Shaping a nanobody against a HicB family protein

How does a binder grip a surface where oily side chains, acidic groups and bare backbone lie close together? It has to cover the nonpolar parts without leaving polar groups cut off from both water and a partner. That is the problem posed by this site on a predicted nuclease of the RNase H fold, HicB family, from Anaerovibrio lipolyticus. Every structure and binding outcome described here is computed, not measured.

The target sequence, possibly one domain of the protein: MEKTLEYYMELDYPVELSKIKPEDGGGFFVYVPLLPGCMSDGDTLEEAYSNIEEAKKEWFSSMIERKMEIPEPTSMR

The starting nanobody: DVQLQASGGGSVQAGGSLRLSCVASQNISDFLAMGWYRQVPGSQRERVALIHEEYAQSAGSVEGRFTISRDNAKNSIYLQMNNLKPEDSAVYYCRAITSSSYWGQGTQVTVSS

In silico complex, binder last:
Amino acid sequence: MEKTLEYYMELDYPVELSKIKPEDGGGFFVYVPLLPGCMSDGDTLEEAYSNIEEAKKEWFSSMIERKMEIPEPTSMR
Amino acid sequence: DVQLQASGGGSVQAGGSLRLSCVASQNISDFLAMGWYRQVPGSQRERVALIHEEYAQSAGSVEGRFTISRDNAKNSIYLQMNNLKPEDSAVYYCRAITSSSYWGQGTQVTVSS
């Protein structure tokens, strides 16, 4: 059974988000620890989450096209 | 306090290449991430590339043309810019991300058709 982009996008990958101090311009740096190189930023929390979702799509699409193994999150609830 | 010095900008014709450098005043191996951003007057600053540990990512608008790299021994990151287009003209800023954010002064890149 082949796993599609939609399959991976529905999995719950943990996201690491670092808030940047407001006096230093603010914003957020975000990345997905299980997906090396899957990272982004945003000026607001909403923007950062939206951007990391787009980064995940590109990451998965690249791996699927190249037939590379994609790590899956453990079931953590 | 982290200080960043960006250099390597200049004028080049479309199709040309430039390499930007950014030197940090502190050991960059301890930073969460570093990156390159660009801004055209009147527009919001746009992310161009990020590097976290050994992993690099370029924005879709420059994918395949721009590559970020890091040299921990020199406390530097670089942006190799190939196949430059007039729409790449902007002030390019390097950024260091820790629990805080630090910006360089920027270096102008001008690409003429």

Residues are numbered sequentially along each chain, without an antibody scheme. At the start, the binder's CDR1 loop meets target Phe29, CDR2 gathers around target Met39, and CDR3 reaches target Ile20, Asp24, Phe29 and Asp41. Each candidate makes one replacement in the reference, the best design so far.

Does changing binder Ser100 to Ala make a better or a worse binder? A better one, by prediction. In CDR3, serine touches target Asp24 and hydrogen bonds to it. Alanine keeps the touch but gives up the bond, and binder Ile97 loses contact with target Ile20. These losses do not explain the gain, though a hydrogen bond may be worth little where water competes for it. This candidate becomes the reference.

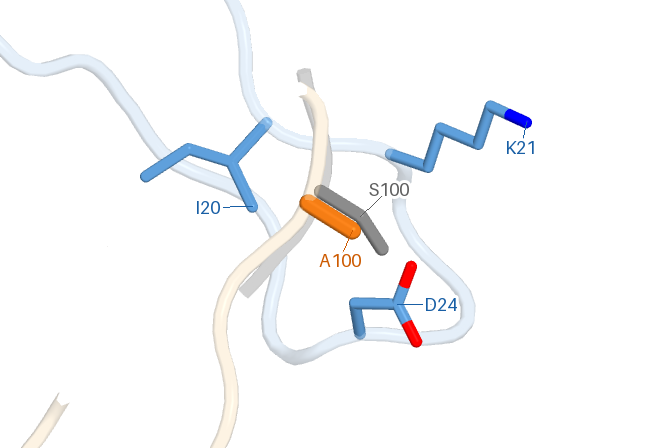
Binder Ser100 to Ala, with the old side chain in gray, the new in orange, and target Ile20, Lys21 and Asp24 in blue. These views use one predicted model apiece and draw its polar contacts as dashes; the text counts only contacts that most of the models share.

Might changing binder Leu32 to Glu be expected to weaken binding? Yes, far poorer binding is expected. This CDR1 leucine rests against target Phe29, and the candidate cannot be placed reliably on the target. A carboxylate is costly to strip of water and probably makes a poor partner for the nonpolar ring.

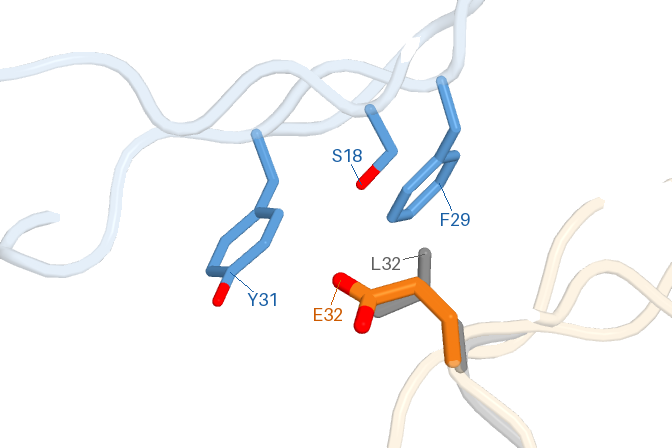
Binder Leu32 to Glu, with target Ser18, Phe29 and Tyr31.

How is the favourability of binding affected by changing binder Leu32 to Ile? It is predicted to fall sharply. Leucine's contact with target Phe29 again gives way to an uncertain binding position. Isoleucine is just as oily but branches closer to the backbone, which suggests that shape matters here as well as polarity.

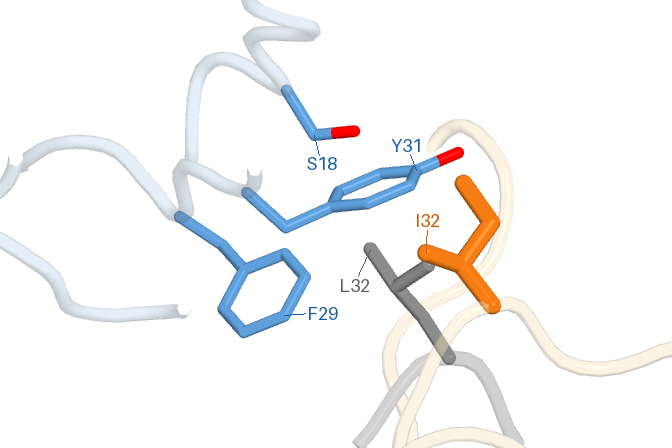
Binder Leu32 to Ile, with target Ser18, Phe29 and Tyr31.

With binder Arg95 changed to Leu, does the candidate bind less or more avidly than the reference? Less avidly, as modelled. The CDR3 arginine forms a salt bridge with target Asp41, which neutral leucine cannot do. Losing that charge pair is the likely cause, although no dependable complex emerges to show the new contacts.

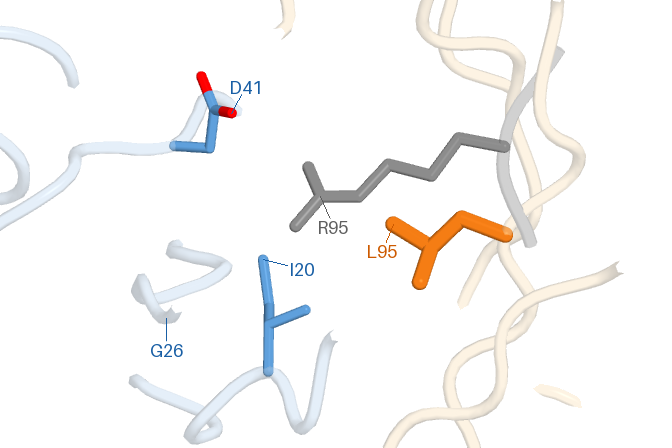
Binder Arg95 to Leu, with target Ile20, Gly26 and Asp41.

Is the binder better or worse for changing its Tyr55 to Gln? Worse, by prediction. The CDR2 tyrosine lies against target Pro36 and Gly37, whereas glutamine meets only Pro36. Binder Gln57 also loses its hydrogen bond to the backbone of target Met39. A flexible polar chain may be a poorer cover for the nonpolar proline ring.

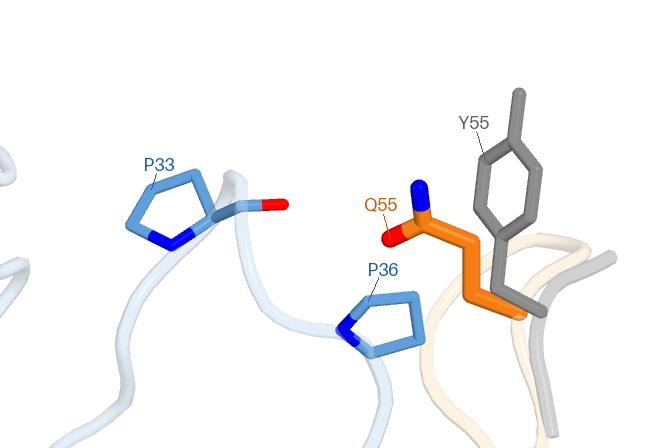
Binder Tyr55 to Gln, with the old binder laid onto the new pose beside target Pro33 and Pro36.

Should we expect poorer binding from changing binder His52 to Ile? Yes, the predicted loss is large. This CDR2 histidine nestles against target Phe29, Tyr31 and Met39, and with isoleucine the arrangement of the complex is uncertain. A flat ring plausibly fits these aromatic and sulfur-bearing neighbours better than a branched chain does.

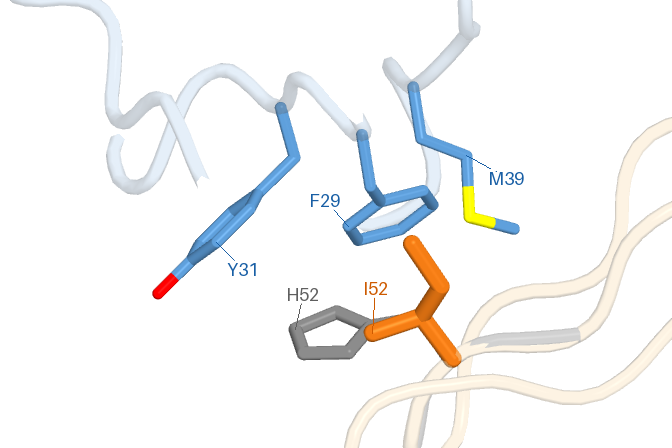
Binder His52 to Ile, with the candidate laid onto the earlier design's pose beside target Phe29, Tyr31 and Met39.

What happens to the favourability of binding when binder Ser101 changes to Arg? It drops steeply in the prediction. The small CDR3 serine sits against target Ile20, while the arginine candidate finds no convincing placement. There may be too little room for a long, charged side chain, even with acidic target residues nearby.

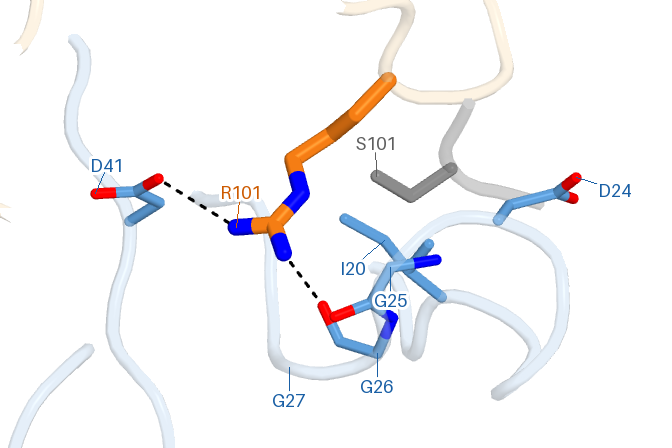
Binder Ser101 to Arg, with target Ile20, Asp24, Gly25, Gly26, Gly27 and Asp41.

Does changing binder Gln57 to Asn give less or more avid binding? More avid binding is predicted. In CDR2, glutamine touches target Met39 and hydrogen bonds to its backbone. Asparagine keeps both interactions and adds a bond to the backbone of target Gly37. Being one carbon shorter seems to set its amide in a better position along the target's main chain. This candidate becomes the reference, carrying Ala100 and Asn57.

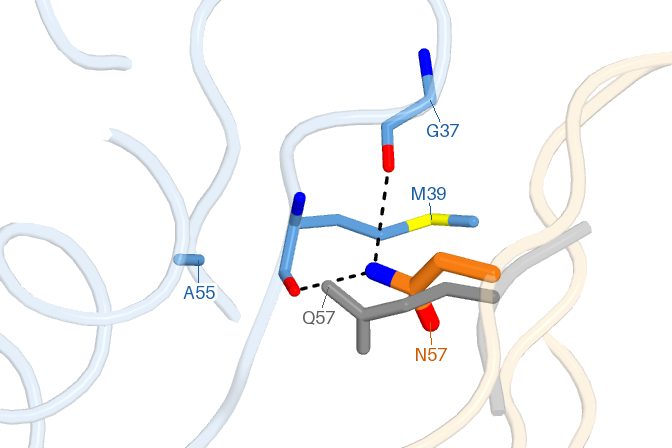
Binder Gln57 to Asn, with target Gly37, Met39 and Ala55.

Would you judge the binder better or worse after changing its Asn57 to Tyr? It is computed to be worse. Tyrosine stays against target Met39 but trades the bonds to the target backbone for one to target Glu58. Elsewhere, binder Arg47, Ile97 and Ser99 gain contacts with target Asp41, Ile20 and Lys21, respectively. Binder Tyr55 leaves target Gly37, and binder Ser101 loses both its contact with target Ile20 and a backbone bond with target Asp24. The gains apparently fail to repay the losses.

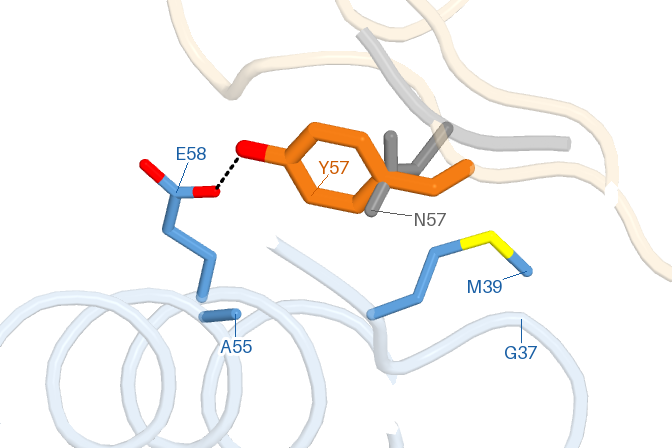
Binder Asn57 to Tyr, with target Gly37, Met39, Ala55 and Glu58.

Might changing binder Ile97 to Trp be expected to weaken binding? No, far better binding is expected. In the reference, this CDR3 isoleucine touches only target Phe29. Tryptophan spreads across target Ile20, Gly27, Phe28, Phe29 and Asp41, so its broad ring probably fills space that isoleucine leaves open. Binder Leu50 now reaches target Phe29, binder Arg95 bonds to the backbone of target Gly26, and binder Ser101 meets target Gly25, although binder Arg47 sits less closely against target Ser40. Trp97 joins Ala100 and Asn57 in the new reference.

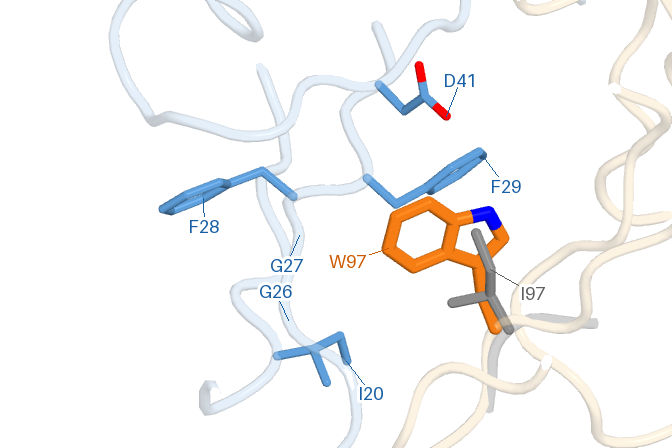
Binder Ile97 to Trp, with target Ile20, Gly26, Gly27, Phe28, Phe29 and Asp41.

How does changing binder Ser101 to Ala affect the favourability of binding? It goes down, as modelled. Both residues touch target Ile20 and Gly25 and make a backbone-to-backbone hydrogen bond with target Asp24. The contacts therefore do not explain the loss, which hints at some role for the serine hydroxyl.

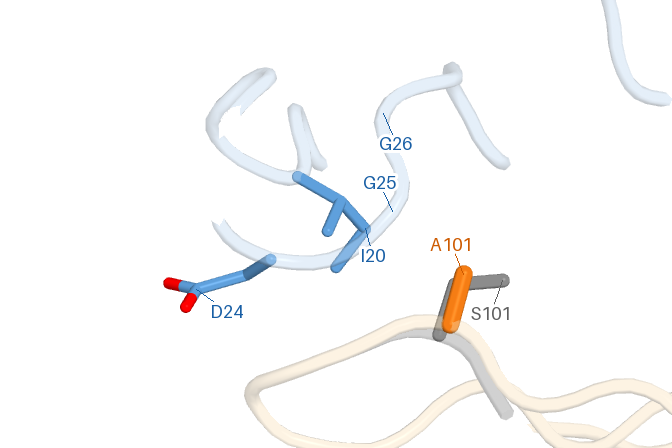
Binder Ser101 to Ala, with target Ile20, Asp24, Gly25 and Gly26.

Is the target held less or more avidly when binder Tyr55 changes to Leu? About equally, by prediction. Leucine keeps the contact with target Pro36 and drops the one with target Gly37. Glutamine does the same yet fares worse in its own comparison, so nonpolar cover for the proline may be what counts. The reference keeps Tyr55.

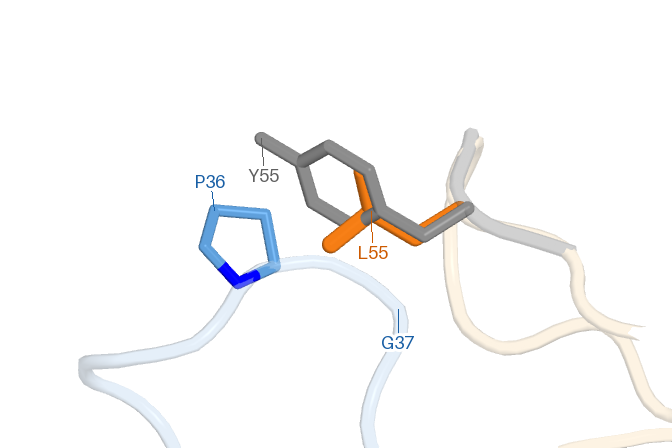
Binder Tyr55 to Leu, with target Pro36 and Gly37.

With binder Trp97 now present, does changing Asn57 to Tyr make a better or a worse binder? Neither, as predicted binding stays comparable. Tyrosine again touches target Met39 and swaps the backbone bonds for a bond to target Glu58. Binder Leu50 loses target Phe29, and binder Tyr55 loses target Gly37. This time binder Ser101 keeps its contacts, perhaps because tryptophan steadies CDR3. The cost of a replacement can thus depend on the rest of the design. The reference keeps Asn57.

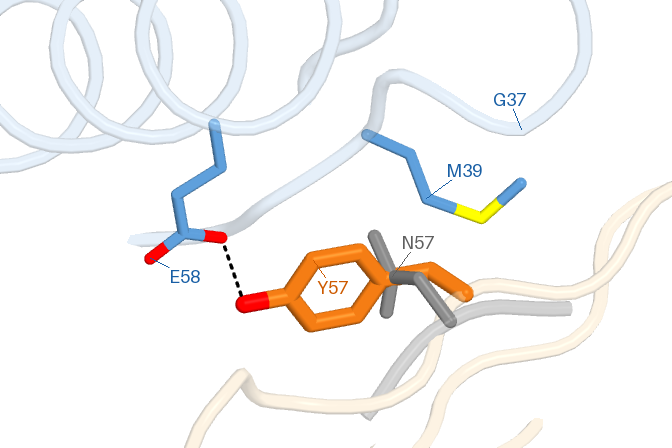
Binder Asn57 to Tyr, with target Gly37, Met39 and Glu58.

Should we expect poorer binding from changing binder Ile51 to Met? No, similar binding is expected. Either side chain at this CDR2 position only grazes target Met39, so the added flexibility probably has little bearing on the interface. The replacement is not kept.

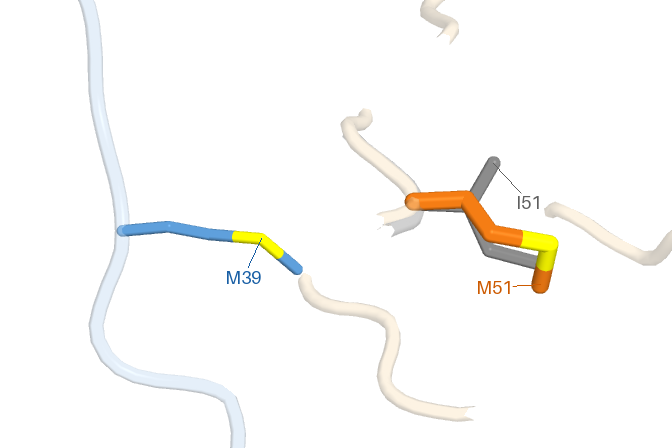
Binder Ile51 to Met, with target Met39.

What does changing binder Ile51 to Val do to the favourability of binding? It is predicted to stay about the same. The smaller valine has the same marginal contact with target Met39 as isoleucine, consistent with a minor part in recognition. The reference keeps Ile51.

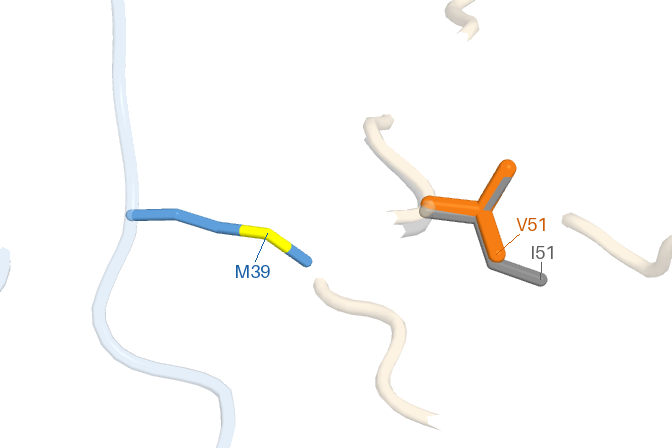
Binder Ile51 to Val, with target Met39.

Does changing binder Ser101 to Lys give less or more avid binding? Far less avid, as computed. Lysine retains serine's contacts with target Ile20, Asp24 and Gly25 and even adds hydrogen bonds to the backbone of target Gly25 and Gly26. These contacts do not account for the result. Confining a long side chain and partly drying its charge may cost more than the new bonds return.

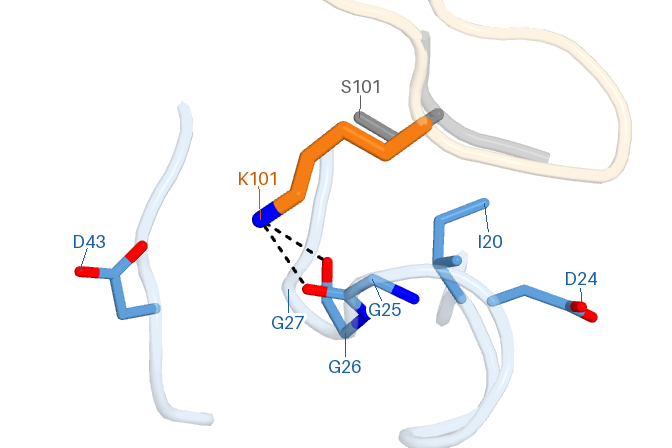
Binder Ser101 to Lys, with target Ile20, Asp24, Gly25, Gly26, Gly27 and Asp43.

Is the binder better or worse for changing its Asn57 to Gly? Much worse, by prediction. Glycine loses the bonds to the backbone of target Gly37 and Met39 and scarcely reaches Met39 at all, while binder Leu50 parts from target Phe29. Unlike tyrosine, it offers nothing in exchange, and it may also loosen the loop.

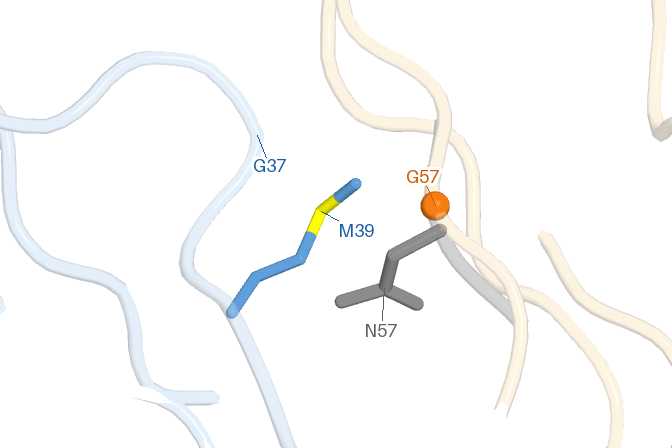
Binder Asn57 to Gly, with target Gly37 and Met39.

Might changing binder Ser101 to Tyr be expected to weaken binding? Yes, much poorer binding is expected. Tyrosine leans on target Asp24 but loses the backbone bond to it, along with the contacts to target Ile20 and Gly25. Binder Ala100 comes away from target Asp24, and the salt bridge between binder Arg95 and target Asp41 breaks. The bulky ring appears to push CDR3 out of place.

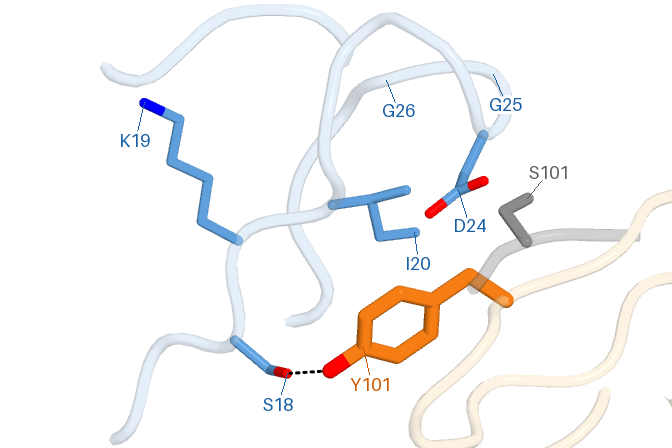
Binder Ser101 to Tyr, with target Ser18, Lys19, Ile20, Asp24, Gly25 and Gly26.

How is the favourability of binding affected by changing binder Tyr55 to Phe? It is essentially unaffected in the prediction. Phenylalanine stays on target Pro36 and lets go of target Gly37. As with leucine, this suggests that the hydroxyl is dispensable while the proline has a nonpolar partner. The reference is unchanged.

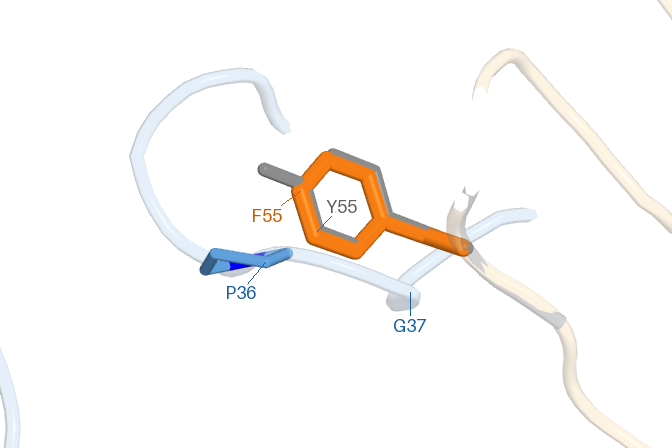
Binder Tyr55 to Phe, with target Pro36 and Gly37.

The best design overall combines Gln57 to Asn, Ile97 to Trp and Ser100 to Ala. It is predicted to bind far better than the starting nanobody, and its interface is modelled with confidence.

Its sequence: DVQLQASGGGSVQAGGSLRLSCVASQNISDFLAMGWYRQVPGSQRERVALIHEEYANSAGSVEGRFTISRDNAKNSIYLQMNNLKPEDSAVYYCRAWTSASYWGQGTQVTVSS

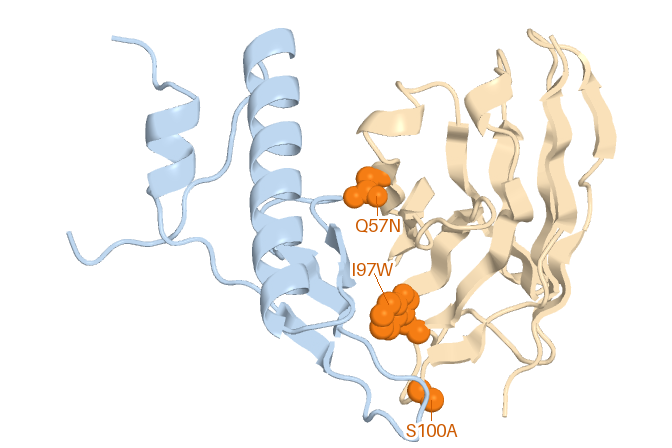
The whole final complex, with the target in pale blue, the binder in pale orange, and the side chains that differ from the start as orange spheres.

What, then, does this target want from a binder? The predictions favour close, well-shaped cover around target Phe29. Binder Trp97 supplies a broad aromatic face there, joined by binder Leu32, Ala33, Leu50 and His52. They also favour a positive partner for target Asp41 at binder position 95, where arginine works alongside the binder's framework Arg47 and Tyr37. At binder position 57, the short amide of asparagine suits the backbone of target Gly37 and Met39, with tyrosine comparable only once Trp97 is present.

Beside the target loop that carries Asp24, the predictions favour small binder residues, alanine at 100 and specifically serine at 101. Binder position 55 accepts tyrosine, phenylalanine or leucine against target Pro36, and position 51 tolerates isoleucine, methionine or valine. The binder choices they disfavour are glutamine at 55, leucine at 95 and alanine at 101, and most strongly glutamate or isoleucine at 32, isoleucine at 52, glycine at 57, and a long or bulky side chain at 101.